# Reshaping a minibinder for a bacterial de-N-acetylase

Our target was a bacterial GlcNAc-PI de-N-acetylase family protein.

Target sequence: MYRRIQPHFVLTHSLQDPYNYDHPLASHLAQEARIIAQAEGYRPGEKIVAAPPVYCFEPHQPEQCNWKPDVLLDITAVWEKKYQAIQCMQGQEHLWEYYTRVALQRGVQAKRNIGITAARDIVHGEAFQSIFPRVTENLA

Starting minibinder: VIIFVGRDGSVTVFASDDDDDDSAKVSAVPDPDGNVRQLVVTRDDETIILLYDEDGRVVSVVVIRN

This is the structural model for those sequences.
Amino acid sequence: MYRRIQPHFVLTHSLQDPYNYDHPLASHLAQEARIIAQAEGYRPGEKIVAAPPVYCFEPHQPEQCNWKPDVLLDITAVWEKKYQAIQCMQGQEHLWEYYTRVALQRGVQAKRNIGITAARDIVHGEAFQSIFPRVTENLA
Amino acid sequence: VIIFVGRDGSVTVFASDDDDDDSAKVSAVPDPDGNVRQLVVTRDDETIILLYDEDGRVVSVVVIRN
């Protein structure tokens, strides 16, 4: 039995991390796997497989990782579920507060970036850095 | 860790240090209706949880420990 990986998107660690040296190795390997999947996906008579986006989720110390978010996910509607998942960390209640503060800060950032007059009330956010640029037909 | 997310919501996980077969486990957490609402990826030093909406889209990622 043989299986091919055909991802919609890929999640991995930041491109730089002075605290966890294997994290940048993972993101480098994710980048190479994307290149290989594009080459293997092209076959005459088959659907062309588009290269999937690769997102780096937020490290604990983003400034030291040279990690800068360019995607802000509004998680306000699912925050309760995320908080319950965070609470599965036994014996680490201080991290529950940490992740809550991170989500609140990214929510403020997202709210400021969609404009003061937006009808959307963003409270909690989640940030990612894209490894590859967005391809678009217009700047709108 | 590297998480490949498929269009059907399936997940394939690779560890970063080549010790991938024994170091990462994926488990599903269904809701009362039997639909998968969470996928939990567990390694020795980290847990990553994917939260899904009713349409099977990933709507949040929880990253715990490096």

Every structure and outcome here came from a model's prediction, and none from an experiment.

## G to S at position 6, R to P at position 7

With S6 and P7 in the binder, predicted binding was essentially unchanged. Serine, like glycine, only grazed target Q6, P7 and H8, and it also brushed target I5. In the following loop, proline kept arginine's packing against target H8 but gave up its hydrogen bond, which suggested that bond was dispensable. The starting sequence remained our working design.

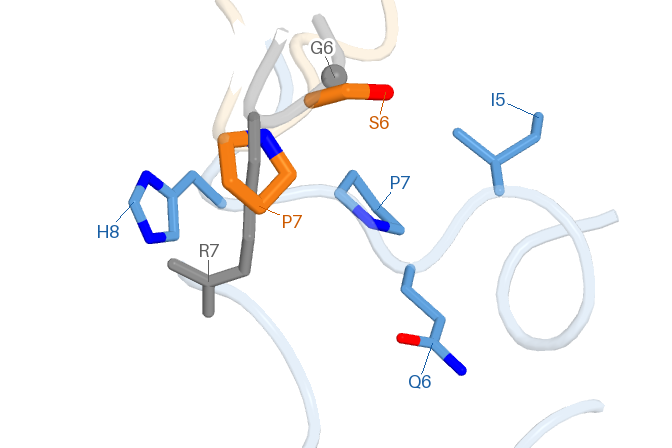
G to S at position 6 and R to P at position 7 beside target I5, Q6, P7 and H8, with old side chains gray, new ones orange and target residues blue. Throughout, dashed lines are the polar contacts of just the one model drawn; only those that persist from model to model count as bonds in the text.

## V to T at position 59

Threonine at position 59 reduced predicted binding. Here, on the binder's sixth strand, valine had rested against target V78. Threonine swaps a methyl for a hydroxyl, which may have suited that nonpolar contact poorly, though the variant could not be placed reliably on the target.

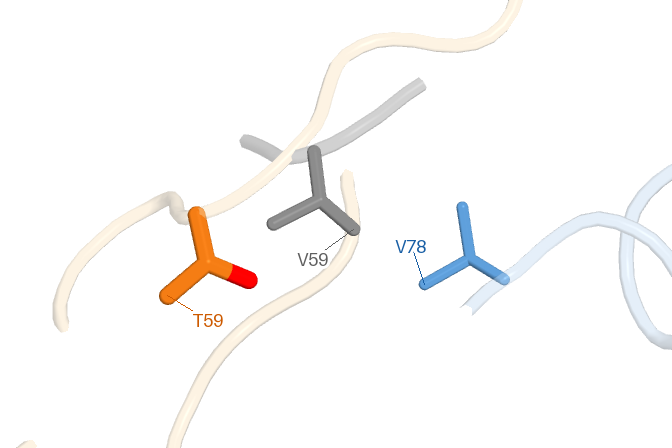
V to T at position 59, with target V78.

## E to Y at position 46, I to V at position 64

Predicted affinity was lower with Y46 and V64. Binder E46, on the fifth strand, had hydrogen-bonded to target H13, and binder I64, on the sixth, had leaned on target M89. A bulky ring might have disturbed the first contact, or a shorter side chain loosened the second. Without a dependable structure, we could not tell.

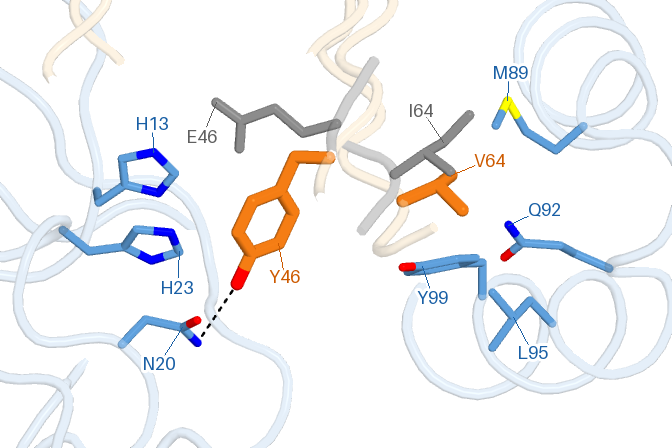
E to Y at position 46 and I to V at position 64, with target residues including H13, H23 and M89.

## L to W at position 51, V to R at position 61

The combination of W51 and R61 was predicted to be damaging. Binder L51 had packed against target K81 and K82. Binder V61 had touched target L11 and F128, while its backbone hydrogen-bonded to target K82 and E126.

Neither new residue held a stable contact. The binder shifted, finding some new packing but leaving target F9 and V78 without their former partners. Perhaps one or both side chains were too large.

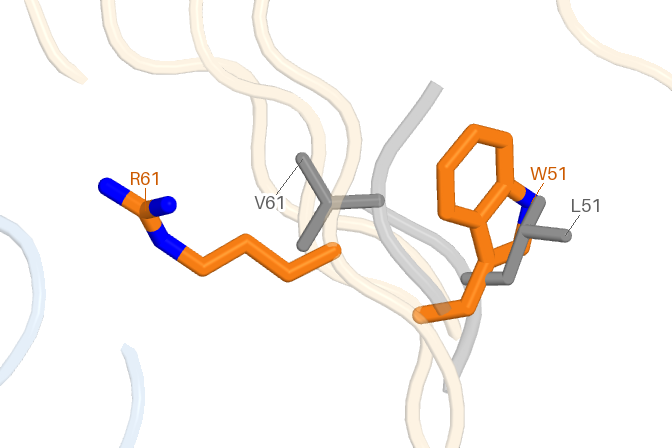
L to W at position 51 and V to R at position 61, with the old binder superimposed on the new pose.

## V to I at position 61, V to G at position 63

Introducing I61 and G63 lowered predicted affinity, and no reliable binding arrangement emerged. Binder V63 had packed against target F57, with a backbone hydrogen bond to target Y99. Glycine has no side chain to pack and tends to destabilize strands. That offered one explanation, but isoleucine might also have crowded target L11 and F128.

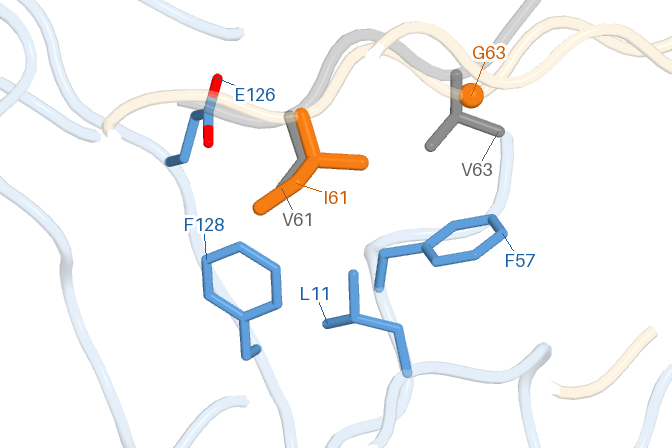
V to I at position 61 and V to G at position 63, with target L11, F57, E126 and F128.

## E to Q at position 46, V to I at position 63

With Q46 and I63, predicted binding was sharply reduced. On paper these were mild replacements: one removed a negative charge near target H13, and the other added a carbon near target F57. The modelled complex was too uncertain to explain such a large drop.

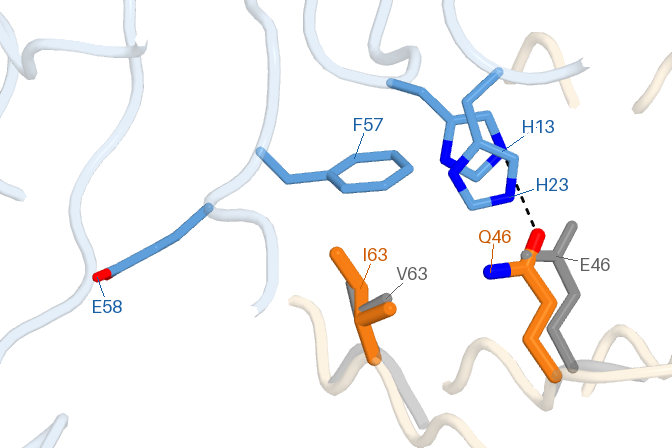
E to Q at position 46 and V to I at position 63, with target H13, H23, F57 and E58.

## G to F at position 6

Phenylalanine at position 6 improved predicted binding. Glycine, at the end of the first strand, had scarcely reached the target, whereas the new residue packed against target R4, Q6 and P7. The ring probably covered surface that neither glycine nor serine could fill.

Farther away, target K81 gained a salt bridge with binder D31 and packing from binder V36. This variant became the working design.

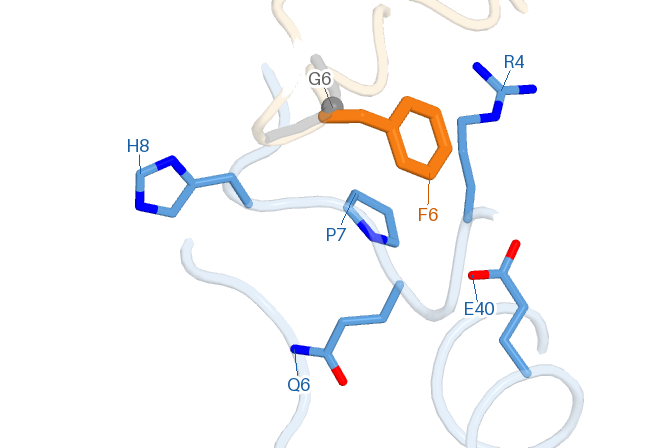
G to F at position 6, with target R4, Q6, P7, H8 and E40.

## I to L at position 3

Leucine at position 3 was predicted to be tolerated, with no clear gain. This first-strand residue kept its backbone pairing with target L11 and now packed against it too. Possibly offsetting that, both recent contacts with target K81 disappeared, as did a hydrogen bond from binder R65 to target H13. The working design kept isoleucine.

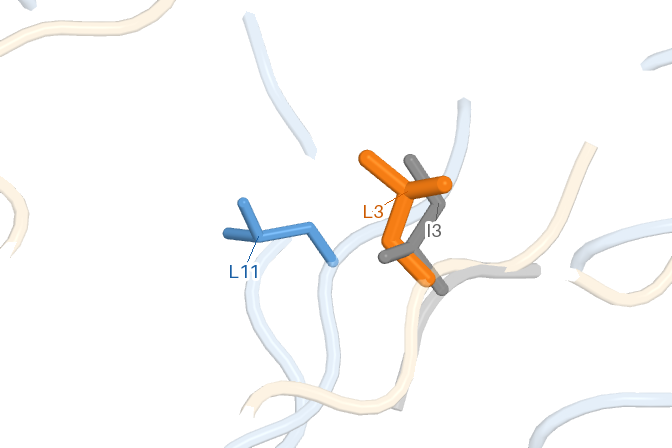
I to L at position 3, beside target L11.

## I to K at position 3, V to A at position 63

Predicted affinity was far lower with K3 and A63, and the binder's placement became uncertain. Lysine would have brought a charge close to the nonpolar target L11, while alanine would have offered target F57 less surface than valine did. Either could have contributed.

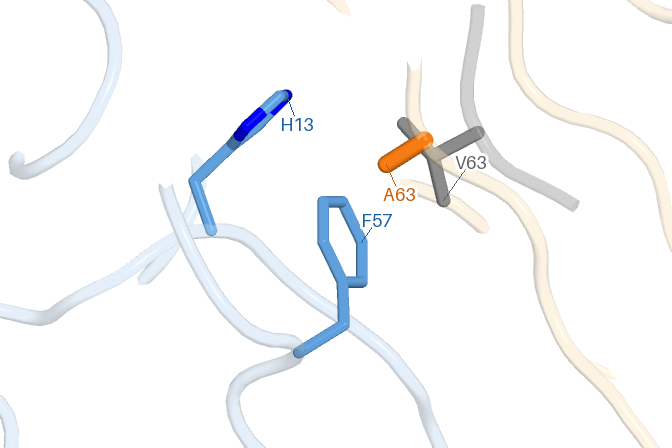
V to A at position 63, with target H13 and F57.

## S to D at position 60

Aspartate at position 60 was, on its own, predicted to be severely damaging. Serine on this sixth-strand site had hydrogen-bonded to target E126. Aspartate packed against target I75 and E126 and even formed a salt bridge with target K82, but it put two negative charges side by side.

Repulsion from target E126 probably outweighed the gains, although contacts with target K81 and F57 were also lost elsewhere. So when you see a new salt bridge, check the other charges nearby.

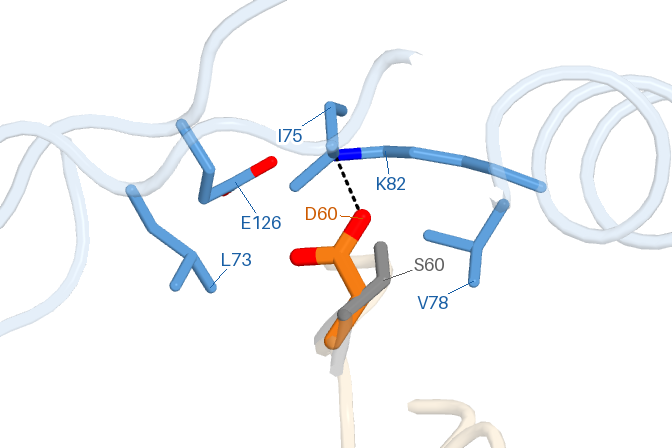
S to D at position 60, with target L73, I75, V78, K82 and E126.

## F to I at position 4

Isoleucine at position 4 left predicted binding about the same. Phenylalanine had reached from the first strand to target P7, V10, A33 and I36; isoleucine met target V10, I36 and A37. Nearby contacts were gained, while the salt bridge from binder D31 to target K81 was lost. This hydrophobic patch apparently accepted either shape, and the working design retained F4.

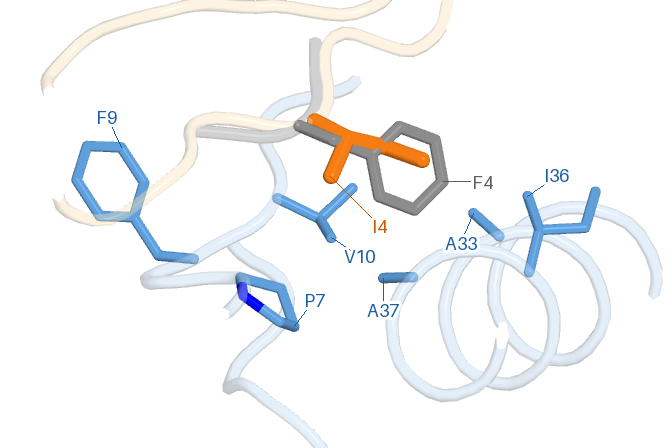
F to I at position 4, with target P7, F9, V10, A33, I36 and A37.

## V to R at position 36, R to P at position 65

The variant carrying R36 and P65 had lower predicted affinity. In a binder loop, V36 had touched target K81, but arginine found no lasting partner, perhaps because both were positive. On the sixth strand, proline traded arginine's hydrogen bonds to target H13 and N20 for packing against target H60 and L95. Proline also fits strands poorly, so both replacements were suspects.

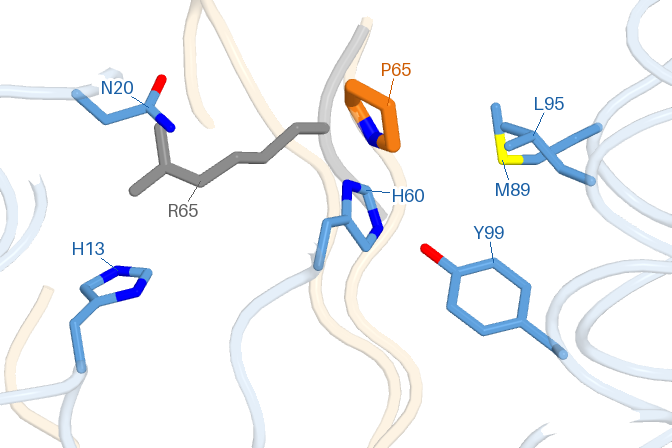
R to P at position 65, with target residues including H13, N20, H60 and L95.

## V to W at position 36, V to I at position 63

Pairing W36 with I63 reduced predicted binding. Tryptophan still packed against target K81, isoleucine preserved valine's contacts with target F57 and Y99, and extra packing appeared elsewhere. The contacts did not account for this result.

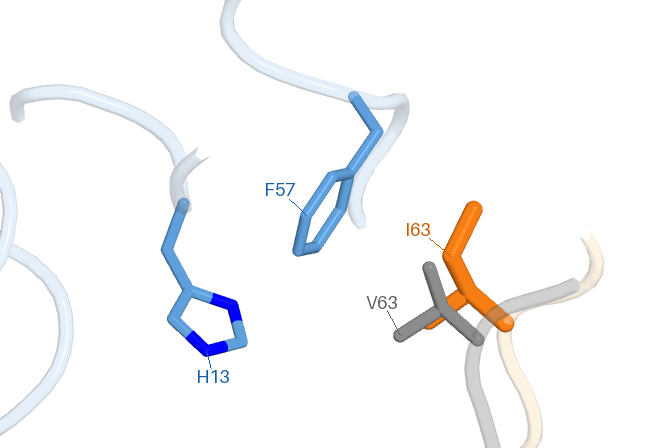
V to I at position 63, with target H13 and F57.

## I to F at position 3, Q to M at position 38

Together, F3 and M38 were predicted to be advantageous. Phenylalanine kept the backbone pairing with target L11 and packed against both L11 and F57 of the target. On the fourth strand, methionine only brushed target K81, much as glutamine had brushed target A85.

The binder shifted as well: its I2 gained packing on target A26 and A30, while its D31 and V36 let go of target K81, and its E46 lost the bond to target H13. A ring spanning two hydrophobic residues was a plausible benefit, but neither replacement was tested alone. Both entered the working design.

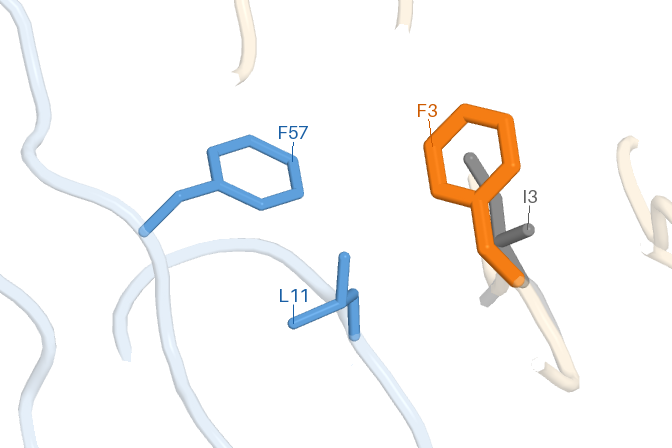
I to F at position 3, with target L11 and F57.

## V to M at position 1, R to D at position 37

Predicted affinity was higher with M1 and D37. At the binder's N-terminus, methionine made the same backbone hydrogen bonds to target T12 and H13 as valine. On the fourth strand, arginine had packed against target K81 and hydrogen-bonded to target Q84. Aspartate gave up that bond, kept the packing and added a salt bridge to the lysine.

Turning like charges into opposite ones may well have helped, though we could not separate it from the methionine's effect. Both replacements were carried forward.

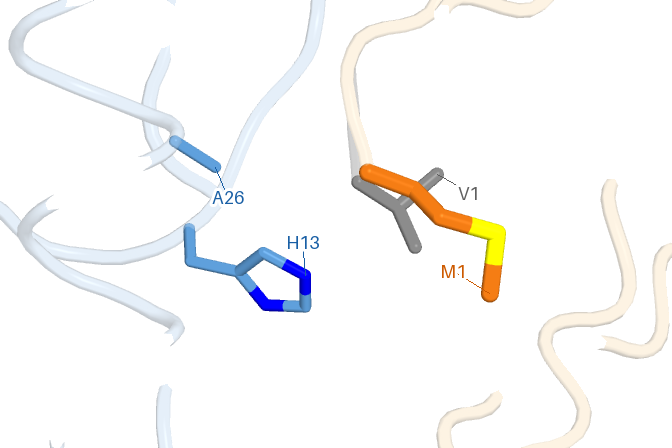
V to M at position 1, with target H13 and A26.

## M to H at position 1, S to V at position 16

With H1 and V16, predicted binding was reduced. Histidine preserved the backbone bonds to target T12 and H13. Valine, in a loop, extended serine's contact with target A26 to target L25 and L29. You might have expected that extra hydrophobic packing to help, and the contacts gave no clear reason for the decline.

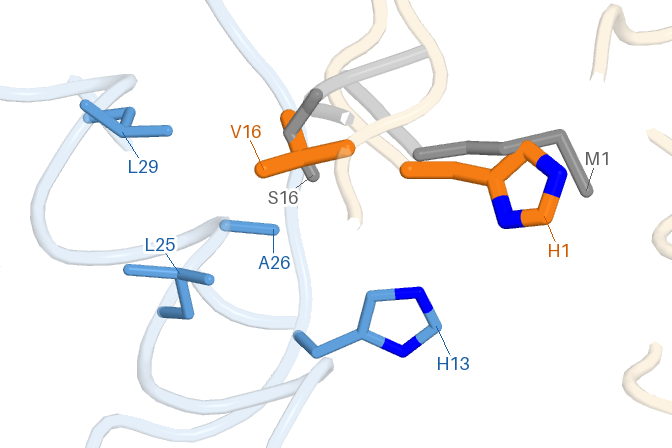
M to H at position 1 and S to V at position 16, with target H13, L25, A26 and L29.

## S to Q at position 60, V to S at position 62

Q60 and S62 together gave a much lower predicted affinity, with no trustworthy placement on the target. Binder S60 had hydrogen-bonded to target K82 and E126, and binder V62 had nestled against K82, A85 and I86 on a target helix. Glutamine may have been too long for the first site, or serine too small and polar for the second.

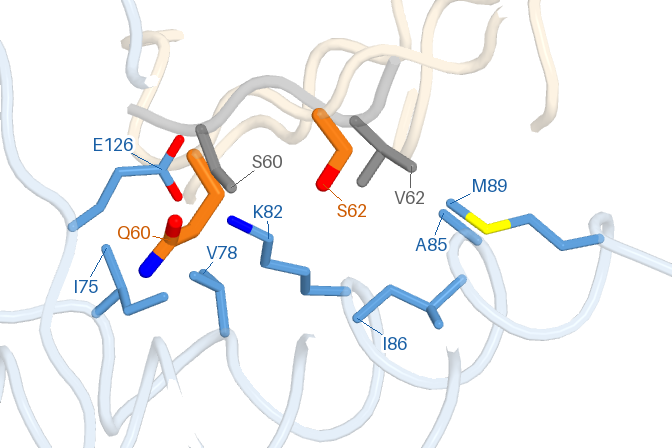
S to Q at position 60 and V to S at position 62, superimposed on the earlier design's pose, with target residues including K82, A85, I86 and E126.

## The resulting design and what the predictions favored

The best design overall carried V to M at position 1, I to F at position 3, G to F at position 6, R to D at position 37 and Q to M at position 38. Its predicted binding was greatly improved over the start, and its interface was modelled with confidence.

Final sequence: MIFFVFRDGSVTVFASDDDDDDSAKVSAVPDPDGNVDMLVVTRDDETIILLYDEDGRVVSVVVIRN

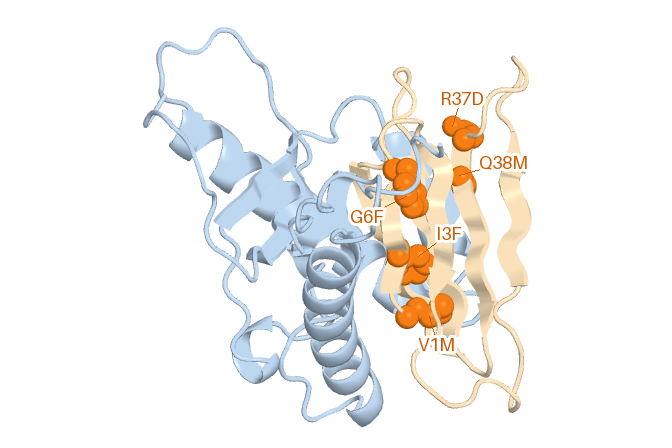
The whole final complex, with the target pale blue, the binder pale orange and side chains that differ from the start as orange spheres.

So what did this target want? First, the predictions favored a binder strand that paired its backbone with target H8, F9 and L11 and carried substantial hydrophobic side chains. Phenylalanine at binder position 6 was the only improvement isolated by a single replacement. Phenylalanine at position 3 belonged to a favorable pair, and position 4 accepted phenylalanine or isoleucine.

Second, they favored compact residues along the binder's sixth strand: valines at 59, 61, 62 and 63, isoleucine at 64, and a small, neutral serine at 60 to hydrogen-bond with target K82 and E126. Every variant that altered this strand had lower predicted affinity, although most changed two residues at once. Around target K81, the favored design offered L51, M38 and a complementary negative charge at D37.

The clearest things to avoid, by these predictions, were aspartate at binder position 60, next to target E126, and polar threonine at position 59, against target V78. Paired replacements also cautioned against bulk at binder positions 51 and 61, a charge at 3, and resizing the valine at 63.